How can a small protein grip a surface where exposed aromatic rings sit among charges of both signs? This site on a replication initiation protein poses that problem: rings favor cover from water, while charges need water or a suitable partner.

Target: MISRKAFIDKANQEGFSFNIQIPWWTYNNFKSLVWRKRLSEEQLYQIFLLLCREVEDRQMQAVADKRKYQTGFYVAVCNGREFRFEFAFKKNQELRVYNLFETVNGRKKLTLMDLLDYIMD

Starting minibinder, with three helices: MSKEEIEQLSREILIDFDDEDNEGEGMSKKELKKAIKKVAKKRKGLSDKEVDKLTKKAFRKMMRGNQ

The predicted pose of the binder on its target:
Amino acid sequence: MISRKAFIDKANQEGFSFNIQIPWWTYNNFKSLVWRKRLSEEQLYQIFLLLCREVEDRQMQAVADKRKYQTGFYVAVCNGREFRFEFAFKKNQELRVYNLFETVNGRKKLTLMDLLDYIMD
Amino acid sequence: MSKEEIEQLSREILIDFDDEDNEGEGMSKKELKKAIKKVAKKRKGLSDKEVDKLTKKAFRKMMRGNQ
């Protein structure tokens, strides 16, 4: 799978009205889904572009100018599976994607590590 | 705080962590929690218990895909 920087650079070249940022932990979520074969790398990029188009269509730039940032989510369907992006739109026209995980019936699909985190709390 | 408030504040703390150029790649889990806690402490009106809870939630959001 390509580097985080290369992914971000590729997405920013698509011509959306905002700058795209993906923190390192979010990109690790991307790699995990591809490694576990929940999505191909190409499918991941395509649903990421759908997210970016949806954010642009929502005109979130105007809300960000009045607040520090506005949070939201977007659910993509691919291969009969649901994938939820969680993001913030920040002032100065920046989309930051803070999470991605698979959902089933609108709920996060729990992994073994998620279950261990709940138990060990 | 309500469940909704806890979720929103934890997201905001994670966003603020990222904004402060806290490049945490390569830090231990303990170091990351400490750095997130420092960011959470900057918010006014939170008890120590609330800071700890929000830090834990923000850290969990960060680590969701590392499996």

Every structure and change in binding here comes from computation, not measurement. Each variant makes replacements in the incumbent, the best binder so far. Contacts always run from a binder residue to a target residue.

## Variant 1

Q: Binder Gly24 grazes target Trp24, Lys61 grazes Asn99, and Arg64 lies against Phe101 and Lys108. Do G24T, K61R and R64G destabilize the association?

A: No, predicted stability rises, and all three are kept. Thr24 hydrogen-bonds to Trp24, Arg61 and Arg60 form salt bridges with Glu86 and Asp117, and Gly64 has no steady partner. New pairings and less repulsion from Lys108 may both help.

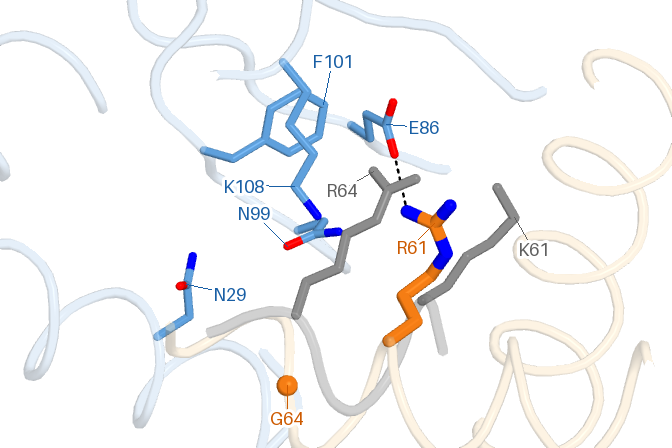
R64G and K61R appear near target Glu86 and Lys108, with old side chains gray, new ones orange and target residues blue. Dashes in these pictures mark polar contacts in a single prediction; only those that persist from model to model count as bonds in the text.

## Variant 2

Q: Binder Lys3 is free, Asp19 pairs with Lys90, and Arg60 with Asp114 and Asp117. Would K3E, D19E and R60I be a step backward?

A: No, the prediction is more like standing still, so the incumbent stays. Glu19 adds Lys68 and Tyr69 as partners, while Glu3 and Ile60 have none. Gains may offset losses.

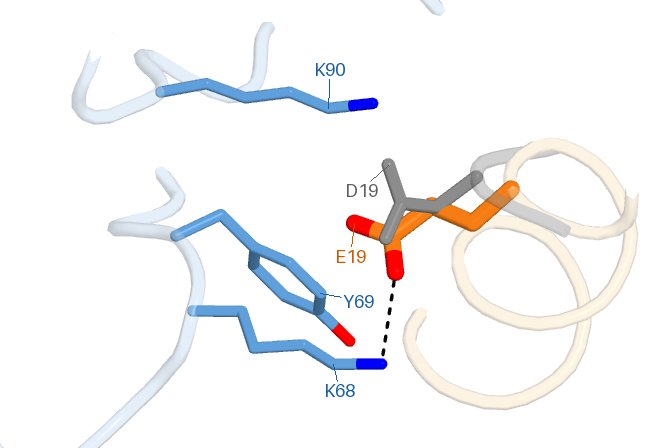
D19E is shown with target Lys68, Tyr69 and Lys90.

## Variant 3

Q: Binder Glu12 pairs with Arg67 and Lys57 with Asp121, while Lys56 is free. Are E12D, K56E and K57L bad news for binding?

A: No, the predicted news is neutral, and the incumbent stays. Asp12 only brushes Tyr69, and both salt bridges vanish along with Arg60's to Asp117, suggesting these pairs contribute little.

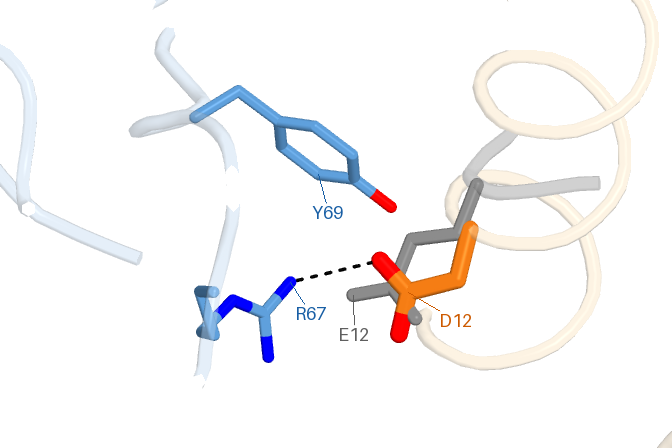
E12D is shown with target Arg67 and Tyr69.

## Variant 4

Q: Binder Asn22 in a loop, Val39 in helix 2 and Ala58 in helix 3 lack steady target contacts. How does the N22K, V39T, A58V variant compare with the incumbent?

A: It wins on predicted affinity and takes over. The new residues also stay clear, but binder Met63 now meets Trp24 and Asp18 leaves Pro23. The benefit may be indirect.

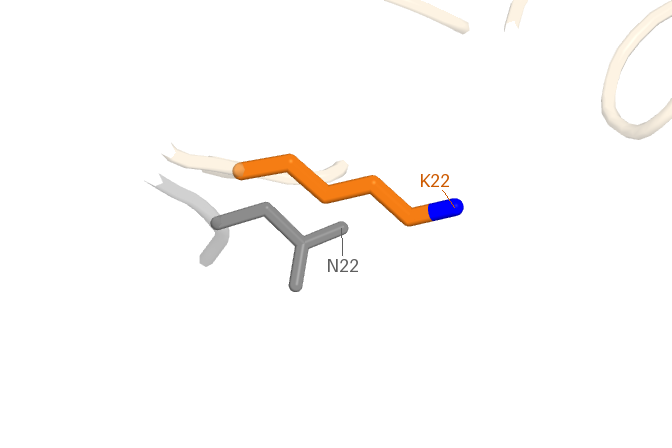
N22K appears with no target residue nearby.

## Variant 5

Q: Binder Asp21, in a loop, has no steady partner. Does D21N loosen the hold?

A: No, the modelled hold becomes firmer, and D21N is kept. Asn21 is equally unengaged, and binder Asp18 loses its packing against Arg96 but retains their salt bridge. These contacts do not explain the gain.

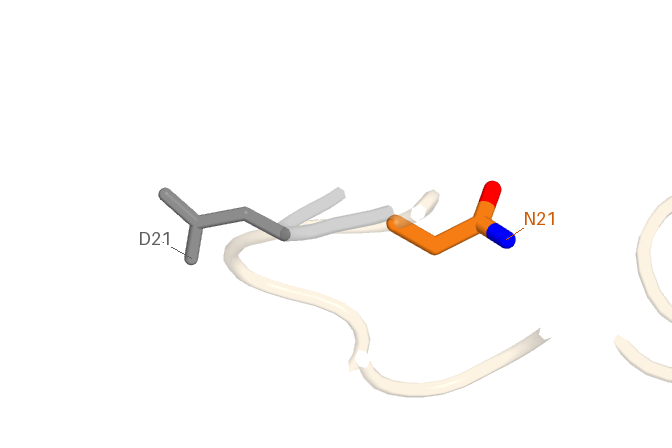
D21N appears with the old binder overlaid on the new pose and no target residue nearby.

## Variant 6

Q: Binder Thr24, Glu25 and Met63 all touch target Trp24, and Glu25 pairs with Arg4. What is the likely effect of T24A, E25F and M63Q?

A: Likely a large loss in predicted binding. The binder cannot be placed reliably, so disruption around Trp24 is only a guess.

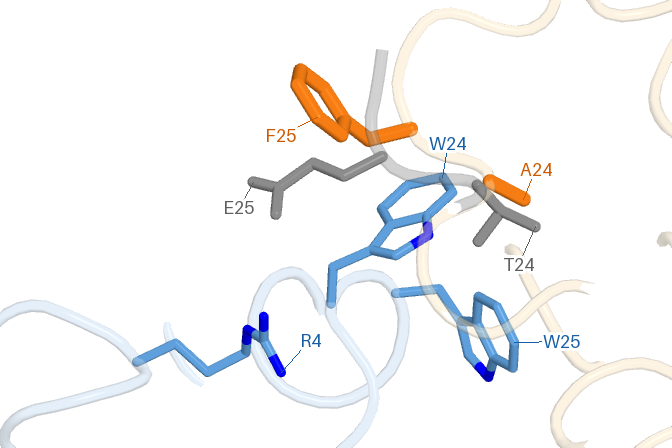
E25F and T24A are shown with target Arg4 and Trp24.

## Variant 7

Q: Binder Glu25 contacts Arg4 and Trp24, Arg60 pairs with Asp117, and Asn66 hydrogen-bonds to Asn29. Do E25M, R60H and N66Y destabilize the association?

A: Yes, computed stability falls. Met25 retains only Trp24, His60 meets Met113 and Asp114, and Tyr66 rests against Asn28 and Ser32. The new packing may not repay the lost polar bonds.

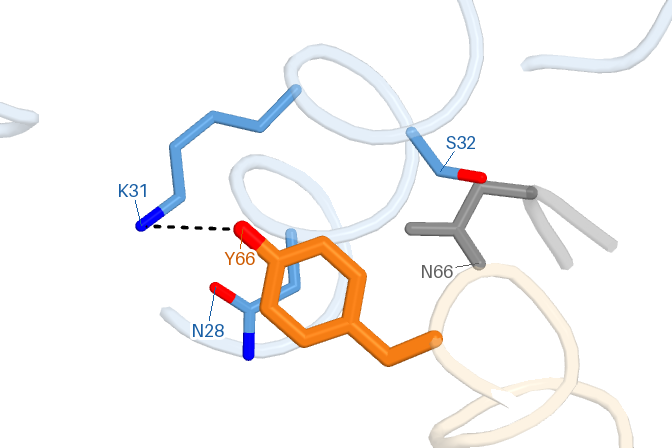
N66Y appears near target Asn28 and Ser32, with the old binder overlaid on the new pose.

## Variant 8

Q: Binder Thr24 bonds to target Trp24, Arg61 pairs with Glu86, and Gly64 is free. Would T24G, R61K and G64R be a step backward?

A: Yes, predicted binding worsens. Restoring the starting residues removes both bonds, returns Arg64 beside positive Lys108 and separates Glu25 from Arg4. This supports the earlier trio without singling out a member.

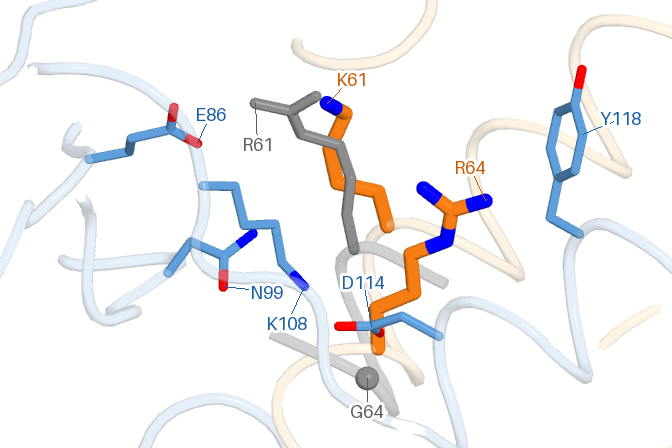
G64R and R61K are shown with target Glu86, Asn99 and Lys108.

## Variant 9

Q: Binder Arg11 touches Glu86 near target Arg84, Phe17 rests on Trp25, and Arg60 pairs with Asp117. Are R11K, F17W and R60E bad news?

A: Yes, modelled binding suffers. Lys11 grazes Tyr98, Trp17 keeps Trp25, and Glu60 disengages. The binder shifts, and Asp18 loses Trp25, Arg96 and Tyr98, perhaps outweighing new salt bridges nearby.

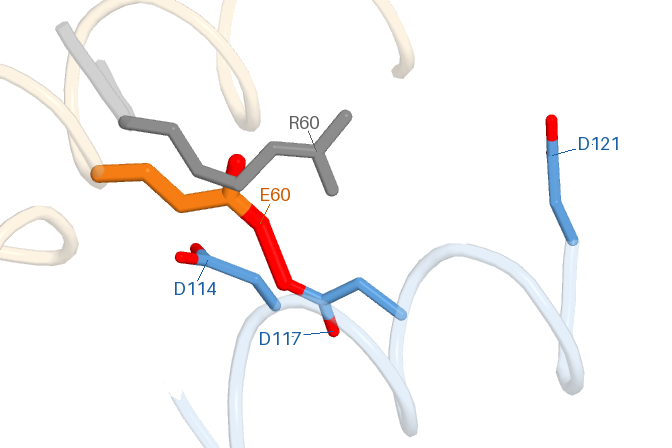
R60E is shown with target Asp114, Asp117 and Asp121.

## Variant 10

Q: Binder Ile15, in helix 1, nestles against Tyr69 and Tyr98. How does I15A compare with the incumbent?

A: It falls short in predicted affinity. Alanine touches both rings, but its lone methyl group probably buries less of them.

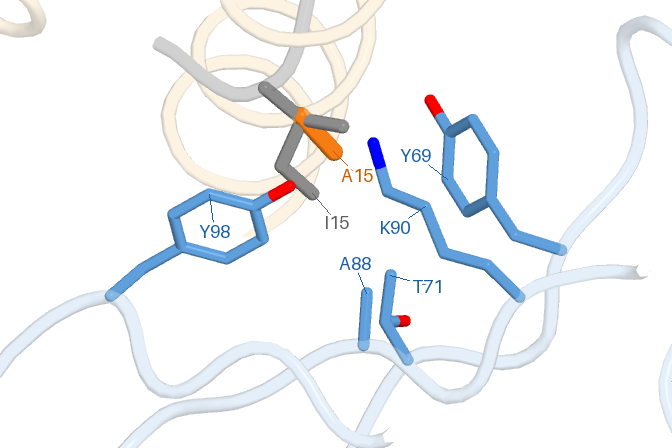
I15A is shown with target Tyr69 and Tyr98.

## Variant 11

Q: Binder Asp18, in helix 1, pairs with Arg96, hydrogen-bonds to Tyr98 and touches Trp25. Does D18A reduce the hold?

A: Yes, the predicted hold drops sharply. Ala18 retains only Trp25. The carboxylate probably anchors this helix by satisfying a charge and a hydrogen-bond donor together.

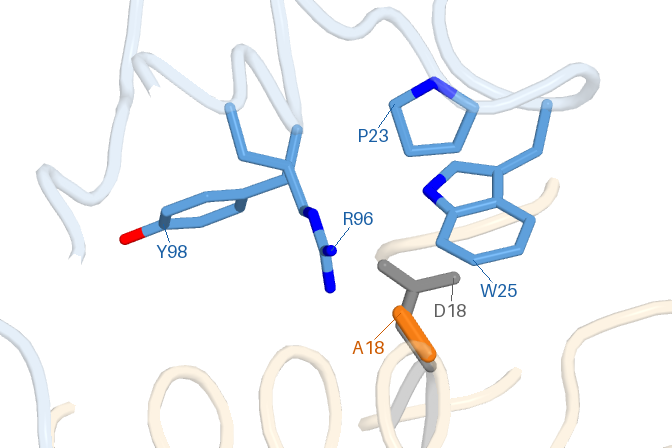
D18A is shown with target Trp25, Arg96 and Tyr98.

## Variant 12

Q: Binder Ile15 touches Tyr69 and Tyr98, Asp18 bonds to Arg96 and Tyr98, and Met62 covers Trp25. What is the likely effect of I15V, D18Q and M62E?

A: A large loss in binding is expected, and no trustworthy arrangement emerges. Losing Asp18's charge could suffice, though putting a charge beside Trp25 may also hurt.

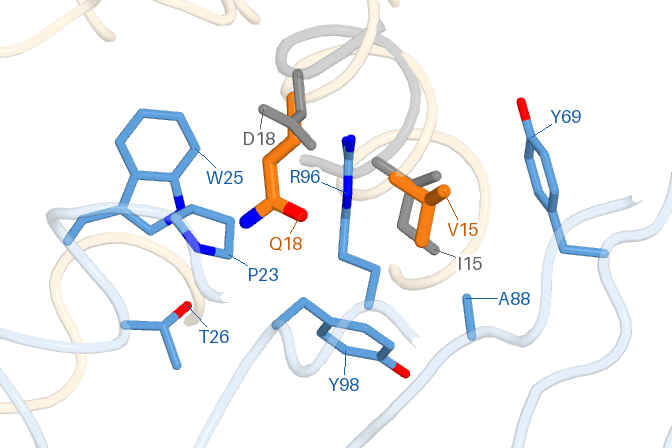
D18Q and I15V are shown with target Tyr69, Arg96 and Tyr98.

## Variant 13

Q: Binder Ile15 meets Tyr69 and Tyr98, Phe17 meets Trp25, and Met63 meets Trp24. Do I15W, F17W and M63Y make the association less stable?

A: Yes, predicted stability declines. All those contacts persist, and Trp15 adds Thr71 and a backbone hydrogen bond to Tyr69. The contacts leave the loss unexplained, though bulkier rings may fit less comfortably.

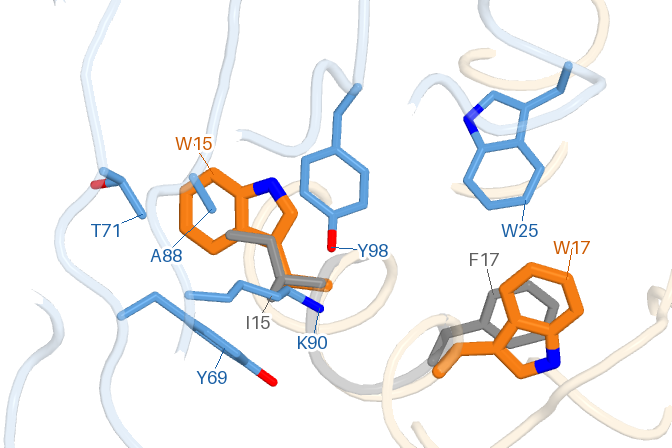
I15W and F17W are shown with target Trp25, Tyr69 and Tyr98.

## Variant 14

Q: Binder Arg11 and Arg61 both contact Glu86, while Glu25 meets Arg4 and Trp24. Would R11E, E25D and R61W be a step backward?

A: Yes, computed binding worsens greatly. Asp25 keeps its partners, and Glu11 and Trp61 reach Tyr98. Target Glu86, however, loses its salt bridge and faces negative Glu11, a plausible double penalty.

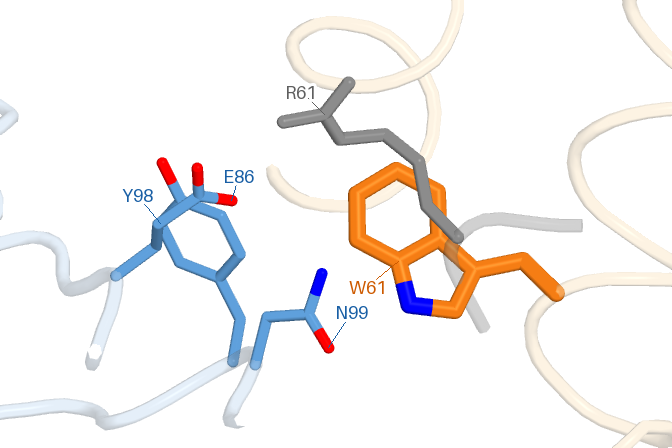
R61W is shown with target Glu86, Tyr98 and Asn99.

## Variant 15

Q: Binder Asp18 pairs with Arg96, Lys56 grazes Asp121, and Arg61 pairs with Glu86. Are D18S, K56R and R61W bad news?

A: Yes, predicted binding suffers badly. Ser18 hydrogen-bonds to Arg96, Arg56 is free, and Trp61 lies against Asn99, Phe101 and Lys108. These contacts apparently cannot replace the lost salt bridges.

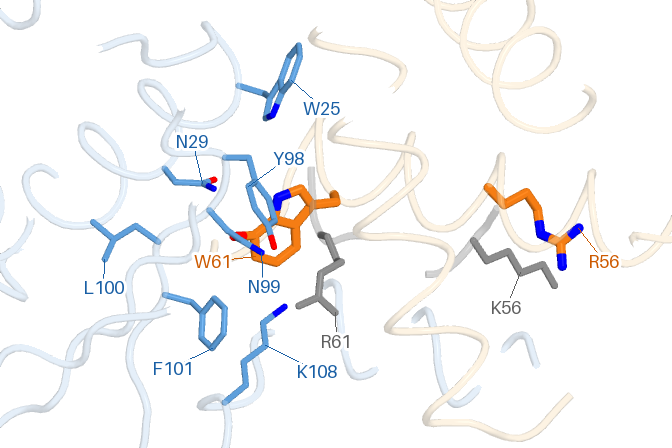
R61W and K56R are shown with target Asn99, Phe101 and Lys108.

## Variant 16

Q: Binder Glu12 now only brushes Tyr69. How does E12D alone compare with the incumbent?

A: It matches closely in predicted affinity and is not adopted. Asp12 makes no lasting contact, so there was probably little to lose.

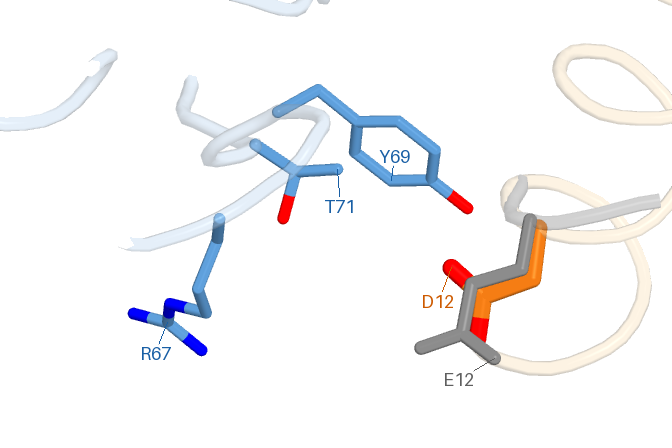
E12D is shown with target Arg67, Tyr69 and Thr71.

## Variant 17

Q: Binder Phe17, in helix 1, leans on Trp25. Does F17L loosen the hold?

A: Yes, the modelled hold is reduced. Leu17 loses Trp25, and binder Asp16 loses its hydrogen bond to Tyr69. Leucine is hydrophobic too, but may lack the necessary reach and flat face.

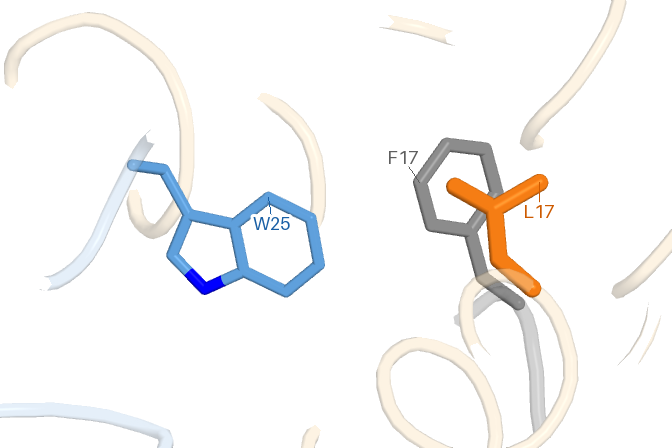
F17L is shown with target Trp25.

## Variant 18

Q: Binder Arg60 pairs with Asp117 and Arg61 with Glu86, while Gln67 skims Arg36, Thr111 and Met113. What is the likely effect of R60E, R61W and Q67E?

A: A loss in binding is predicted. Trp61 trades Glu86 for Asn99, Phe101 and Lys108, Glu67 meets Arg36 and Thr111, and Glu60 faces negative Asp117. Poorer charge matching probably outweighs the added packing.

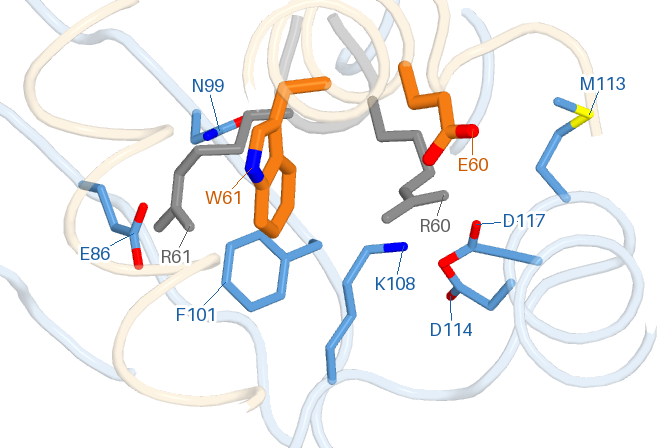
R61W and R60E are shown with target Glu86, Phe101 and Asp117.

## Variant 19

Q: Binder Arg60, in helix 3, pairs with Asp117. Does R60Q destabilize the association?

A: No, predicted stability is about the same, and the incumbent stays. Gln60 scarcely reaches Asp117, suggesting this salt bridge is dispensable.

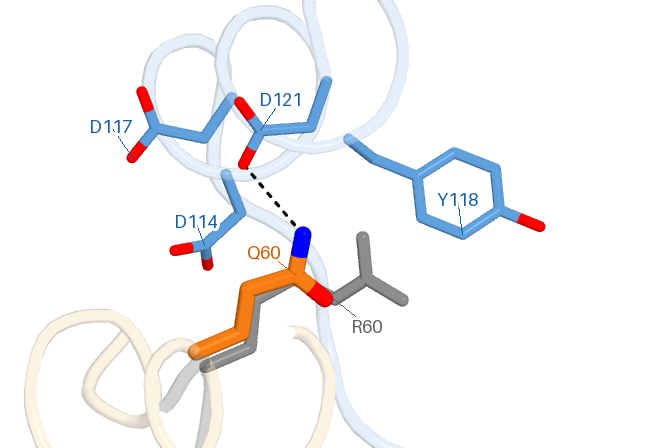
R60Q is shown with target Asp114 and Asp117.

## What the predictions favor

The best design is variant 5, carrying D21N, N22K, G24T, V39T, A58V, K61R and R64G. Its predicted binding is far better than the starting design's.

Final sequence: MSKEEIEQLSREILIDFDDENKETEGMSKKELKKAIKKTAKKRKGLSDKEVDKLTKKVFRRMMGGNQ

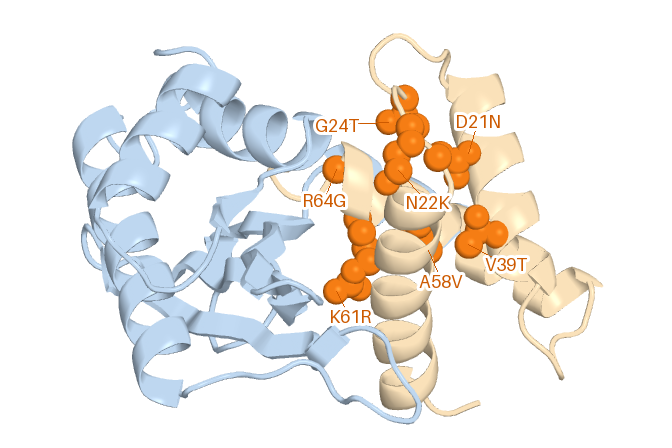
The final complex shows the target in pale blue, the binder in pale orange and changed side chains as orange spheres.

The clearest predicted preferences lie in binder helix 1: aspartate at 18 for target Arg96 and Tyr98, isoleucine at 15 against Tyr69 and Tyr98, and phenylalanine at 17 against Trp25. Grouped replacements suggest, less certainly, binder Arg61 for Glu86, Glu25 for Arg4, Thr24 and Met63 for Trp24, Met62 for Trp25, and glycine at 64. Binder positions 12 and 60 tolerate some change.

The predictions disfavor removing the binder's charge at 18, trimming its side chains at 15 or 17, and combinations that enlarge the hydrophobic contacts or set like charges beside target Glu86, Lys108 or Asp117.